Designing an antibody against Rhodothermus HypA

A lone tryptophan sits in a loop of this binding site, which is otherwise rich in glutamates and leucines. The target is HypA, a hydrogenase maturation factor from Rhodothermus, and the binder is an antibody Fv. All structures and binding effects here are computed, not measured.

Target sequence: MHELSIARELVRLIEAEARRAGARRVRSARVVLGARSHVSAEILQFYVTHLLDPEGPAAGLVLTCERQPMRFRCGPCRIDYEPSETDWRCPRCGRIGELLETGDEVFLESLEIECAPQPNT

Starting design: VH: EVQLVESGGGLVQPGGSLRLSCAASGFTLSNYPIHWVRQAPGKGLEWVASIYPKYGATSYADSVKGRFTISADTSKNTAYLQMNSLRAEDTAVYYCARKMRGLPIFSGGRGPSDYWGQGTLVTVSS VL: DIQMTQSPSSLSASVGDRVTITCRASQSIGGRLAWYQQKPGKAPKLLIYSAAFLDSGVPSRFSGSRSGTDFTLTISSLQPEDFATYYCQQGLRIMKLTFGQGTKVEIK

Predicted starting complex, target first:
Amino acid sequence: MHELSIARELVRLIEAEARRAGARRVRSARVVLGARSHVSAEILQFYVTHLLDPEGPAAGLVLTCERQPMRFRCGPCRIDYEPSETDWRCPRCGRIGELLETGDEVFLESLEIECAPQPNT
Amino acid sequence: EVQLVESGGGLVQPGGSLRLSCAASGFTLSNYPIHWVRQAPGKGLEWVASIYPKYGATSYADSVKGRFTISADTSKNTAYLQMNSLRAEDTAVYYCARKMRGLPIFSGGRGPSDYWGQGTLVTVSS
Amino acid sequence: DIQMTQSPSSLSASVGDRVTITCRASQSIGGRLAWYQQKPGKAPKLLIYSAAFLDSGVPSRFSGSRSGTDFTLTISSLQPEDFATYYCQQGLRIMKLTFGQGTKVEIK
Repeated sequence: MHELSIARELVRLIEAEARRAGARRVRSARVVLGARSHVSAEILQFYVTHLLDPEGPAAGLVLTCERQPMRFRCGPCRIDYEPSETDWRCPRCGRIGELLETGDEVFLESLEIECAPQPNT
Repeated sequence: EVQLVESGGGLVQPGGSLRLSCAASGFTLSNYPIHWVRQAPGKGLEWVASIYPKYGATSYADSVKGRFTISADTSKNTAYLQMNSLRAEDTAVYYCARKMRGLPIFSGGRGPSDYWGQGTLVTVSS
Repeated sequence: DIQMTQSPSSLSASVGDRVTITCRASQSIGGRLAWYQQKPGKAPKLLIYSAAFLDSGVPSRFSGSRSGTDFTLTISSLQPEDFATYYCQQGLRIMKLTFGQGTKVEIK
């Protein structure tokens, strides 16, 4: 249940931030999905939708998932490259470059929140 | 319990060499980016070097490139910083730190540095 | 590379004061910024990650916010244990860290 455990953590973060911000509505959430995370965007969306409090401000939010591949940068060769599944070496010089993206992360990038108008005190 | 313990600091002359160790317990070192961050007396934090042992990936600050080498021994769950050609400006407390990876949504090294060692002092003077 | 410009470099404040510390990134980093607290002789301690999320056990008087490349740490009512140095750190790069210069919060 890889997607289920991730969805539980995403829902927890979304609802906690909505409470902290005093949100009337959470319109959307943007999630970055690593291409190597083995997480289905469709399954993740399904679990997030069903785990959100149906009476809460985040009910019905639009979840956007953006895929992010693994990437390295080879300084000497001045290229960025996507390695093979088991070989992280630069295709030009054979050295291991700087890791830019692991491609195995799933993280909440941003929320779009509507708050109630601030009371005039 | 997650712990990082630095060792190997001491007094060394300019041009000398020193090897720092960062012994990890409570987690598998190879699954996390490990960073060396230093702080000169009365100064701010300065990143020195990083390793992600699983991928064999390393990165260095410009101020230490060619002089310092970061490595890891996964069988000992320990990271190392080999410091050569030491200069007076390398005098600092050296911390090792781990990037957060406890939750699925921050795995892969984008999380903050949530665990730090206590630091080990390196003094470079004549 | 990404530069982090933190201000002020120091400030004096009394218990109960509202304290605001800012950090500016030289380019877009999204919300990928952390705030740390460091007390003399101690390692830094994480306060805030992803610009606005409090680490576990951090008091609710701490908050973070973002406007573009400008980030703010706020302490709503300063407590005696909050006198420390605060650092921002960009989290855009996995293998390269950049810290702000630090802000020392001193007792008035």

Numbering is sequential along each chain rather than by an antibody scheme. Binder residues are marked heavy or light; all others belong to the target. Each mutant is built on the running best, initially the starting design.

1. Problem: What does heavy S107T do in CDR-H3? Solution: Predicted binding is about the same, so the starting design stays. The serine grazes Asp104 and Glu105, and the threonine makes equally faint contact with Glu105 and Phe107.

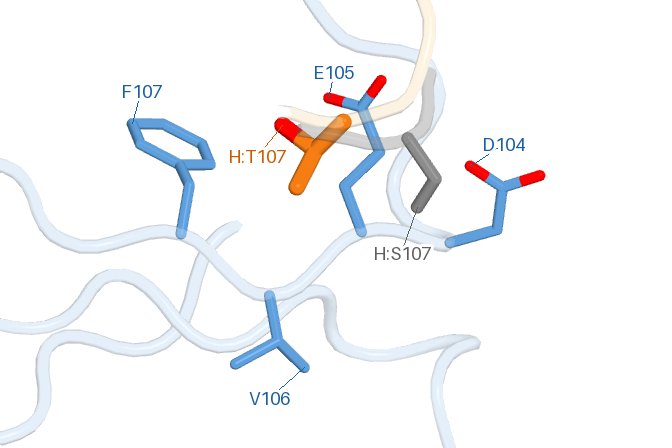
Heavy S107T, with the old side chain gray, the new one orange, and target Asp104, Glu105, Val106 and Phe107 blue. These views use one predicted model apiece and draw its polar contacts as dashes; a bond that most other predictions lack is treated as absent in the text.

2. Problem: How does heavy S59D fare in CDR-H2? Solution: It ties in the prediction and is set aside. The serine brushes Glu98, whereas aspartate puts a like charge beside it, apparently at little cost.

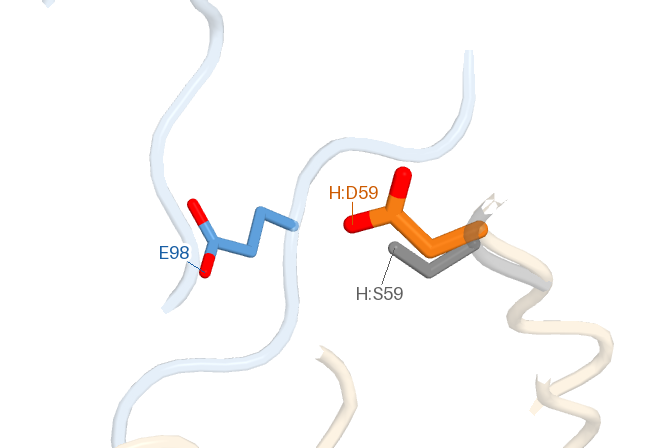
Heavy S59D beside target Glu98, with the old binder laid onto the new pose.

3. Problem: What follows from heavy P104N/R110D with light F53L? Solution: The mutant is level by the score and is not kept. Heavy Asp110 loses the arginine's salt bridges to Glu101 and Glu105, while heavy Asn104 gains a hydrogen bond to His2. Light position 53 trades Glu17 for Leu13. The pose shifts and heavy Lys99 pairs with Glu105, which may offset the losses.

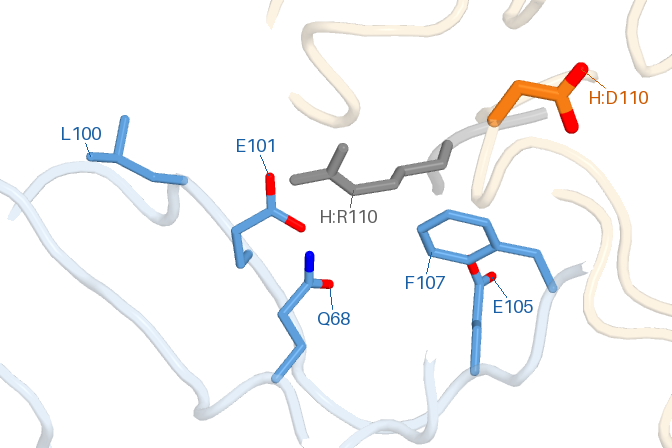
Heavy R110D near target Glu101, Glu105 and Phe107.

4. Problem: Does heavy L103P in CDR-H3 alter the prediction? Solution: Hardly, and the leucine stays. Proline gives up packing against Glu9, and heavy Arg110 loses its salt bridge to Glu105, suggesting that neither contact is decisive in this pose.

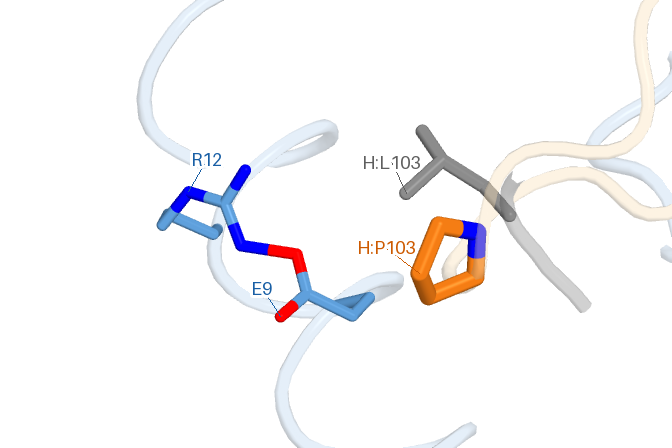
Heavy L103P near target Glu9 and Arg12.

5. Problem: What is the effect of light G30R in CDR-L1? Solution: This mutant is predicted to bind better and becomes the running best. Glycine has no lasting contact, but arginine forms a salt bridge with Glu109, despite lying near the target's own Arg30. The pose shifts, and heavy Arg101 replaces heavy Arg110 as the partner of Glu101 and Glu105. The gain may reflect both the new charge pair and this rearrangement.

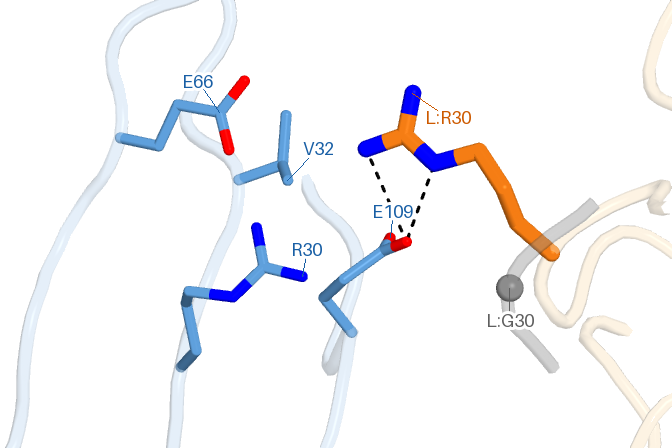
Light G30R among target Arg30, Val32, Glu66 and Glu109.

6. Problem: How does heavy F106T/S107A with light K96R compare? Solution: Expected binding holds steady, and the changes are dropped. Both heavy positions have little or no target contact before or after. Light Arg96 only skims Glu98, against which the lysine packs.

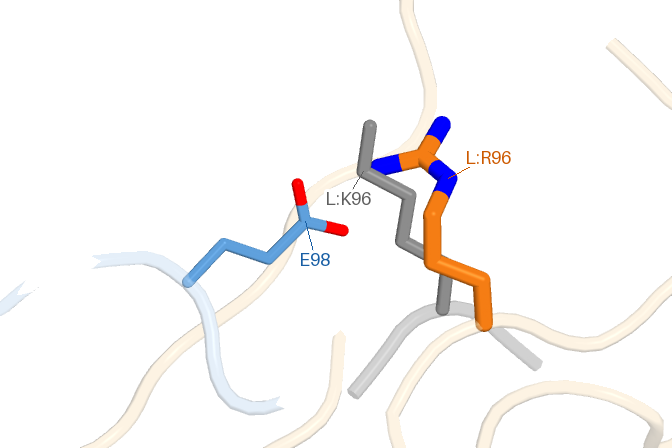
Light K96R beside target Glu98.

7. Problem: What about heavy F106T alone? Solution: It is an equivalent predicted binder, leaving the running best unchanged. Threonine rests against Ile6, whereas phenylalanine only brushes His2. Heavy Leu103, however, loses its backbone hydrogen bond with Val106, so gains and losses may cancel.

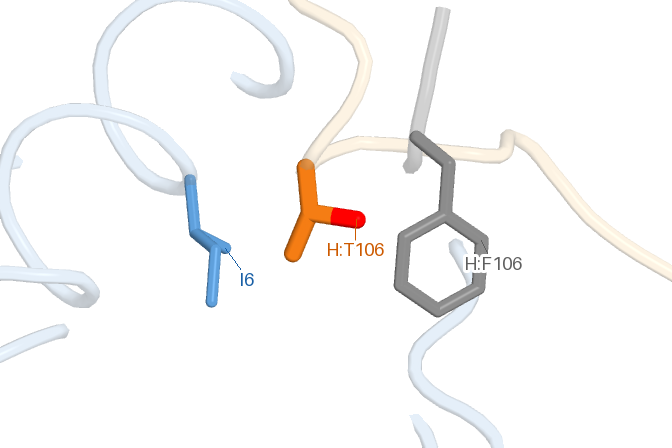
Heavy F106T beside target Ile6, with the old binder laid onto the new pose.

8. Problem: Where does heavy A57S/P104K/S107A stand? Solution: It comes out ahead in the prediction, and all three changes carry forward. Heavy Ser57 hydrogen-bonds to the backbone of Gly97 and Leu99, which alanine's methyl cannot do. Heavy Lys104 replaces a disengaged proline and forms a salt bridge with Glu105. Heavy position 107 still has no stable contact, so the other two changes are likelier contributors, though neither is isolated.

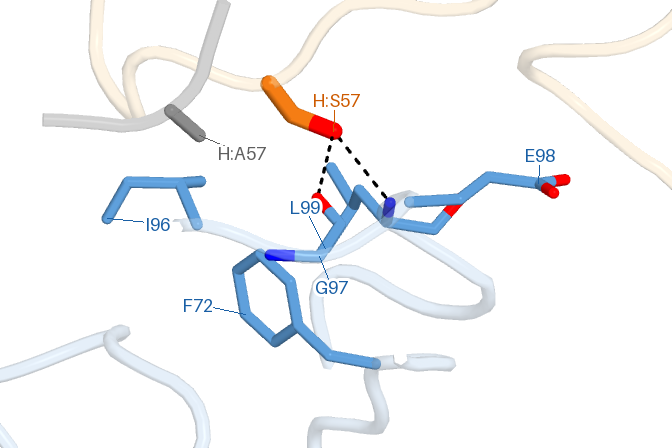
Heavy A57S near target Phe72, Gly97, Glu98 and Leu99.

9. Problem: What happens with heavy K54F and light R93Y/I94V? Solution: The combination is superior by the score and becomes the running best. Heavy Phe54 packs against Trp88, which the lysine scarcely reaches. Light Tyr93 lies against Leu100, giving up the arginine's salt bridge to Glu98 but removing a like charge near Arg73. Light Val94 retains packing with Leu99 and Leu100, adding Thr102 and a backbone hydrogen bond with Leu100. A closer nonpolar fit is plausible, but credit belongs to the set.

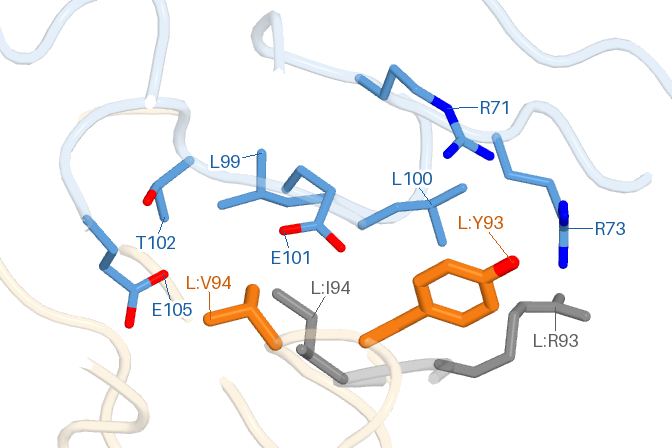
Light R93Y/I94V near target Arg73, Leu99, Leu100 and Thr102.

10. Problem: How does heavy F54Y/G102D with light V94F perform? Solution: It is predicted to bind worse and is discarded. Heavy Tyr54 still meets Trp88, but heavy Asp102 loses glycine's backbone hydrogen bond to Glu105 and brings negative charge to an acidic strand. The bulkier light Phe94 loses the backbone bond with Leu100. Either loss could contribute.

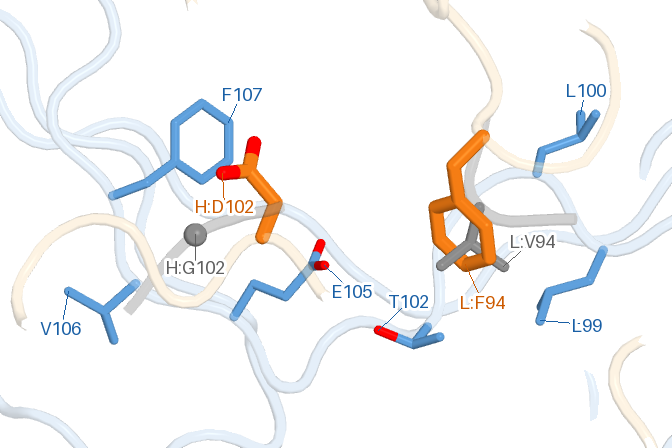
Light V94F and heavy G102D near target Leu99, Leu100, Thr102 and Glu105.

11. Problem: What does heavy Y55W with light A52L/F53H do? Solution: Together they are expected to hurt, and none is kept. Heavy Trp55 still packs against Met70, Phe72 and Trp88 but lacks tyrosine's hydrogen bond to Arg36. In CDR-L2, light Leu52 makes only glancing contacts, as alanine does, while light His53 keeps Leu13 but loses Glu17 and Leu108. The lost bond or the reduced packing may be responsible.

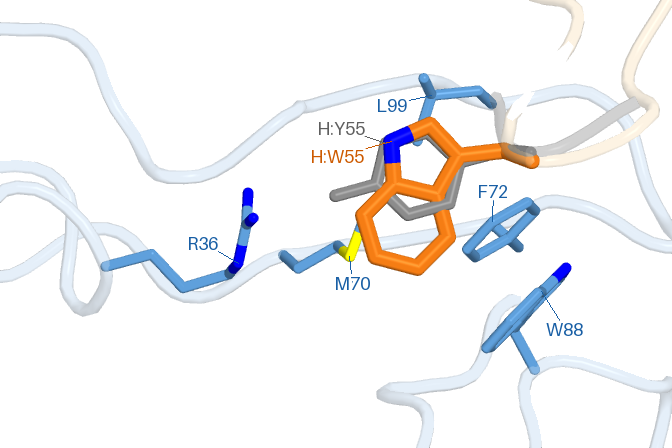
Heavy Y55W among target Arg36, Met70, Phe72, Trp88 and Leu99.

12. Problem: What results from heavy G109I with light R30Q/Y93I? Solution: The mutant comes out far behind in the prediction and is rejected. Neutral light Gln30 cannot keep arginine's salt bridges to Glu66 and Glu109. Light Ile93 still meets Leu100, and heavy Ile109 finds no steady partner. The pose shifts, and heavy Arg101 loses its pairing with Glu101. The missing charge is a likely cause, consistent with mutant 5, although the other changes may share the blame.

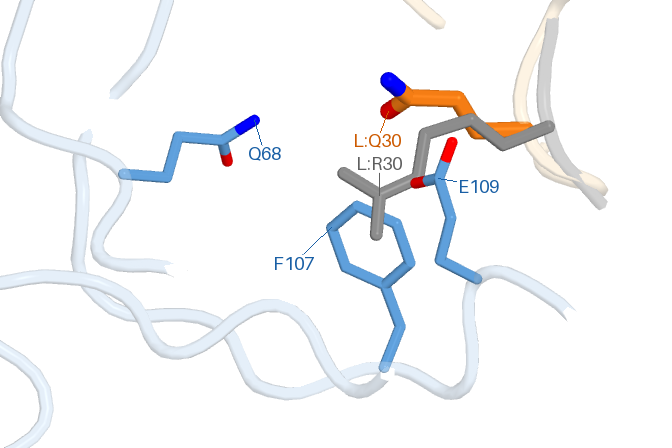
Light R30Q near target Gln68, Phe107 and Glu109, with the old binder laid onto the new pose.

13. Problem: How does heavy Y55F/G102R with light Y49F fare? Solution: It is inferior by the score, so the running best stands. Without a hydroxyl, heavy Phe55 loses the bond to Arg36, and light Phe49, in the framework, no longer rests on Leu13. Heavy Arg102 gains a salt bridge to Glu105 but loses glycine's backbone bond there. Added positive charge apparently does not outweigh these losses.

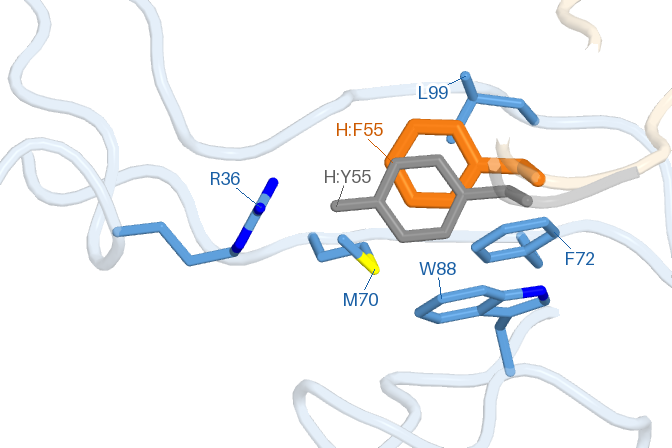
Heavy Y55F among target Arg36, Met70, Phe72, Trp88 and Leu99.

14. Problem: What does light G31N do in CDR-L1? Solution: It gives a better predicted binder and is adopted. Glycine merely grazes Glu109, whereas asparagine packs against it and hydrogen-bonds to the backbone of Leu108 and Glu109. The short amide probably helps fasten the loop to this strand, even though light Arg32 loses a salt bridge to Glu101.

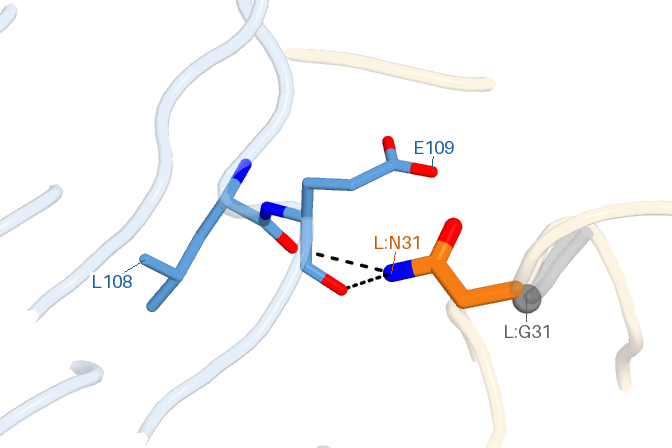
Light G31N beside target Leu108 and Glu109.

15. Problem: Where does heavy F54M/G102I with light K96R land? Solution: It is a poorer predicted binder and is not kept. Heavy Met54 has only slight contact with Trp88, where phenylalanine packs. Heavy Ile102 exchanges the backbone bond to Glu105 for packing against Phe107, which heavy Arg101 loses. Light Arg96 preserves the salt bridge to Glu98, making the heavy changes the likelier causes.

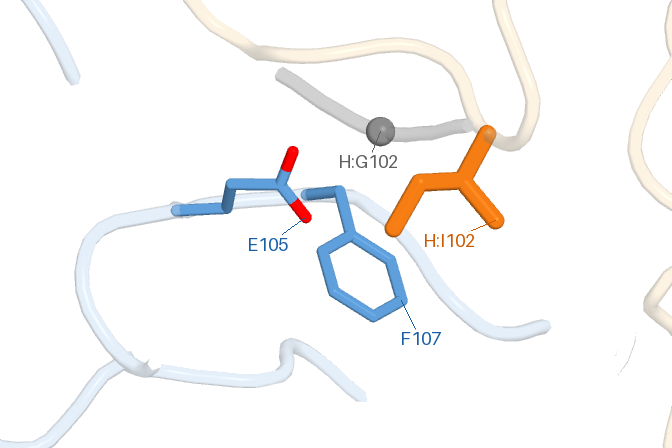
Heavy G102I near target Glu105 and Phe107, with the old binder laid onto the new pose.

The overall best is mutant 14, carrying heavy K54F/A57S/P104K/S107A and light G30R/G31N/R93Y/I94V. It is predicted to bind far better than the starting design, with a confidently modelled interface.

Final design: VH: EVQLVESGGGLVQPGGSLRLSCAASGFTLSNYPIHWVRQAPGKGLEWVASIYPFYGSTSYADSVKGRFTISADTSKNTAYLQMNSLRAEDTAVYYCARKMRGLKIFAGGRGPSDYWGQGTLVTVSS VL: DIQMTQSPSSLSASVGDRVTITCRASQSIRNRLAWYQQKPGKAPKLLIYSAAFLDSGVPSRFSGSRSGTDFTLTISSLQPEDFATYYCQQGLYVMKLTFGQGTKVEIK

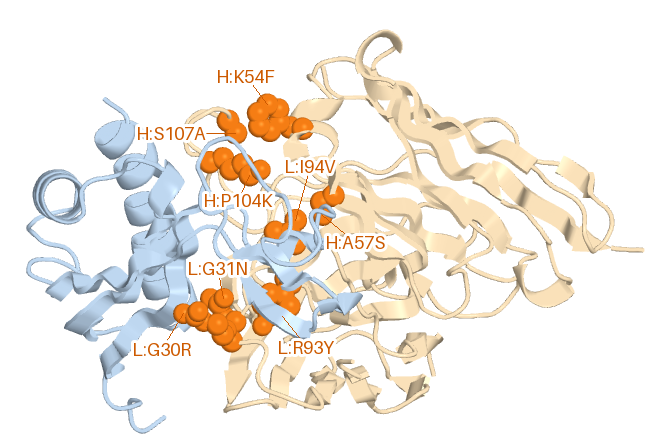
The final complex, with the target pale blue, the binder pale orange and side chains that differ from the start as orange spheres.

The predictions favor positive side chains facing the target's acids: light Arg30 at Glu66 and Glu109, light Arg32 at Glu109, light Lys96 at Glu98, heavy Arg101 at Glu101 and Glu105, and heavy Lys104 at Asp104. They also favor small polar groups that reach the target's backbone, as light Asn31 and heavy Ser57 do. Of the retained changes, only light G30R and light G31N show their predicted benefit alone.

Nonpolar patches are matched mainly by aromatic rings: heavy Phe54 and heavy Tyr55 around Trp88, heavy Tyr52 at Leu99, light Tyr93 at Leu100, and light Phe53 at Leu13 and Leu108. Heavy Gly102, heavy Leu103 and light Val94 add hydrogen bonds through their own backbones.

The predictions argue against removing the charge of light Arg30 or replacing heavy Gly102, where acidic, basic and nonpolar side chains all lose the backbone bond. Altering heavy Phe54 or heavy Tyr55, or placing a ring at light position 94, also looks unfavorable, though these cautions rest largely on mutants with several changes.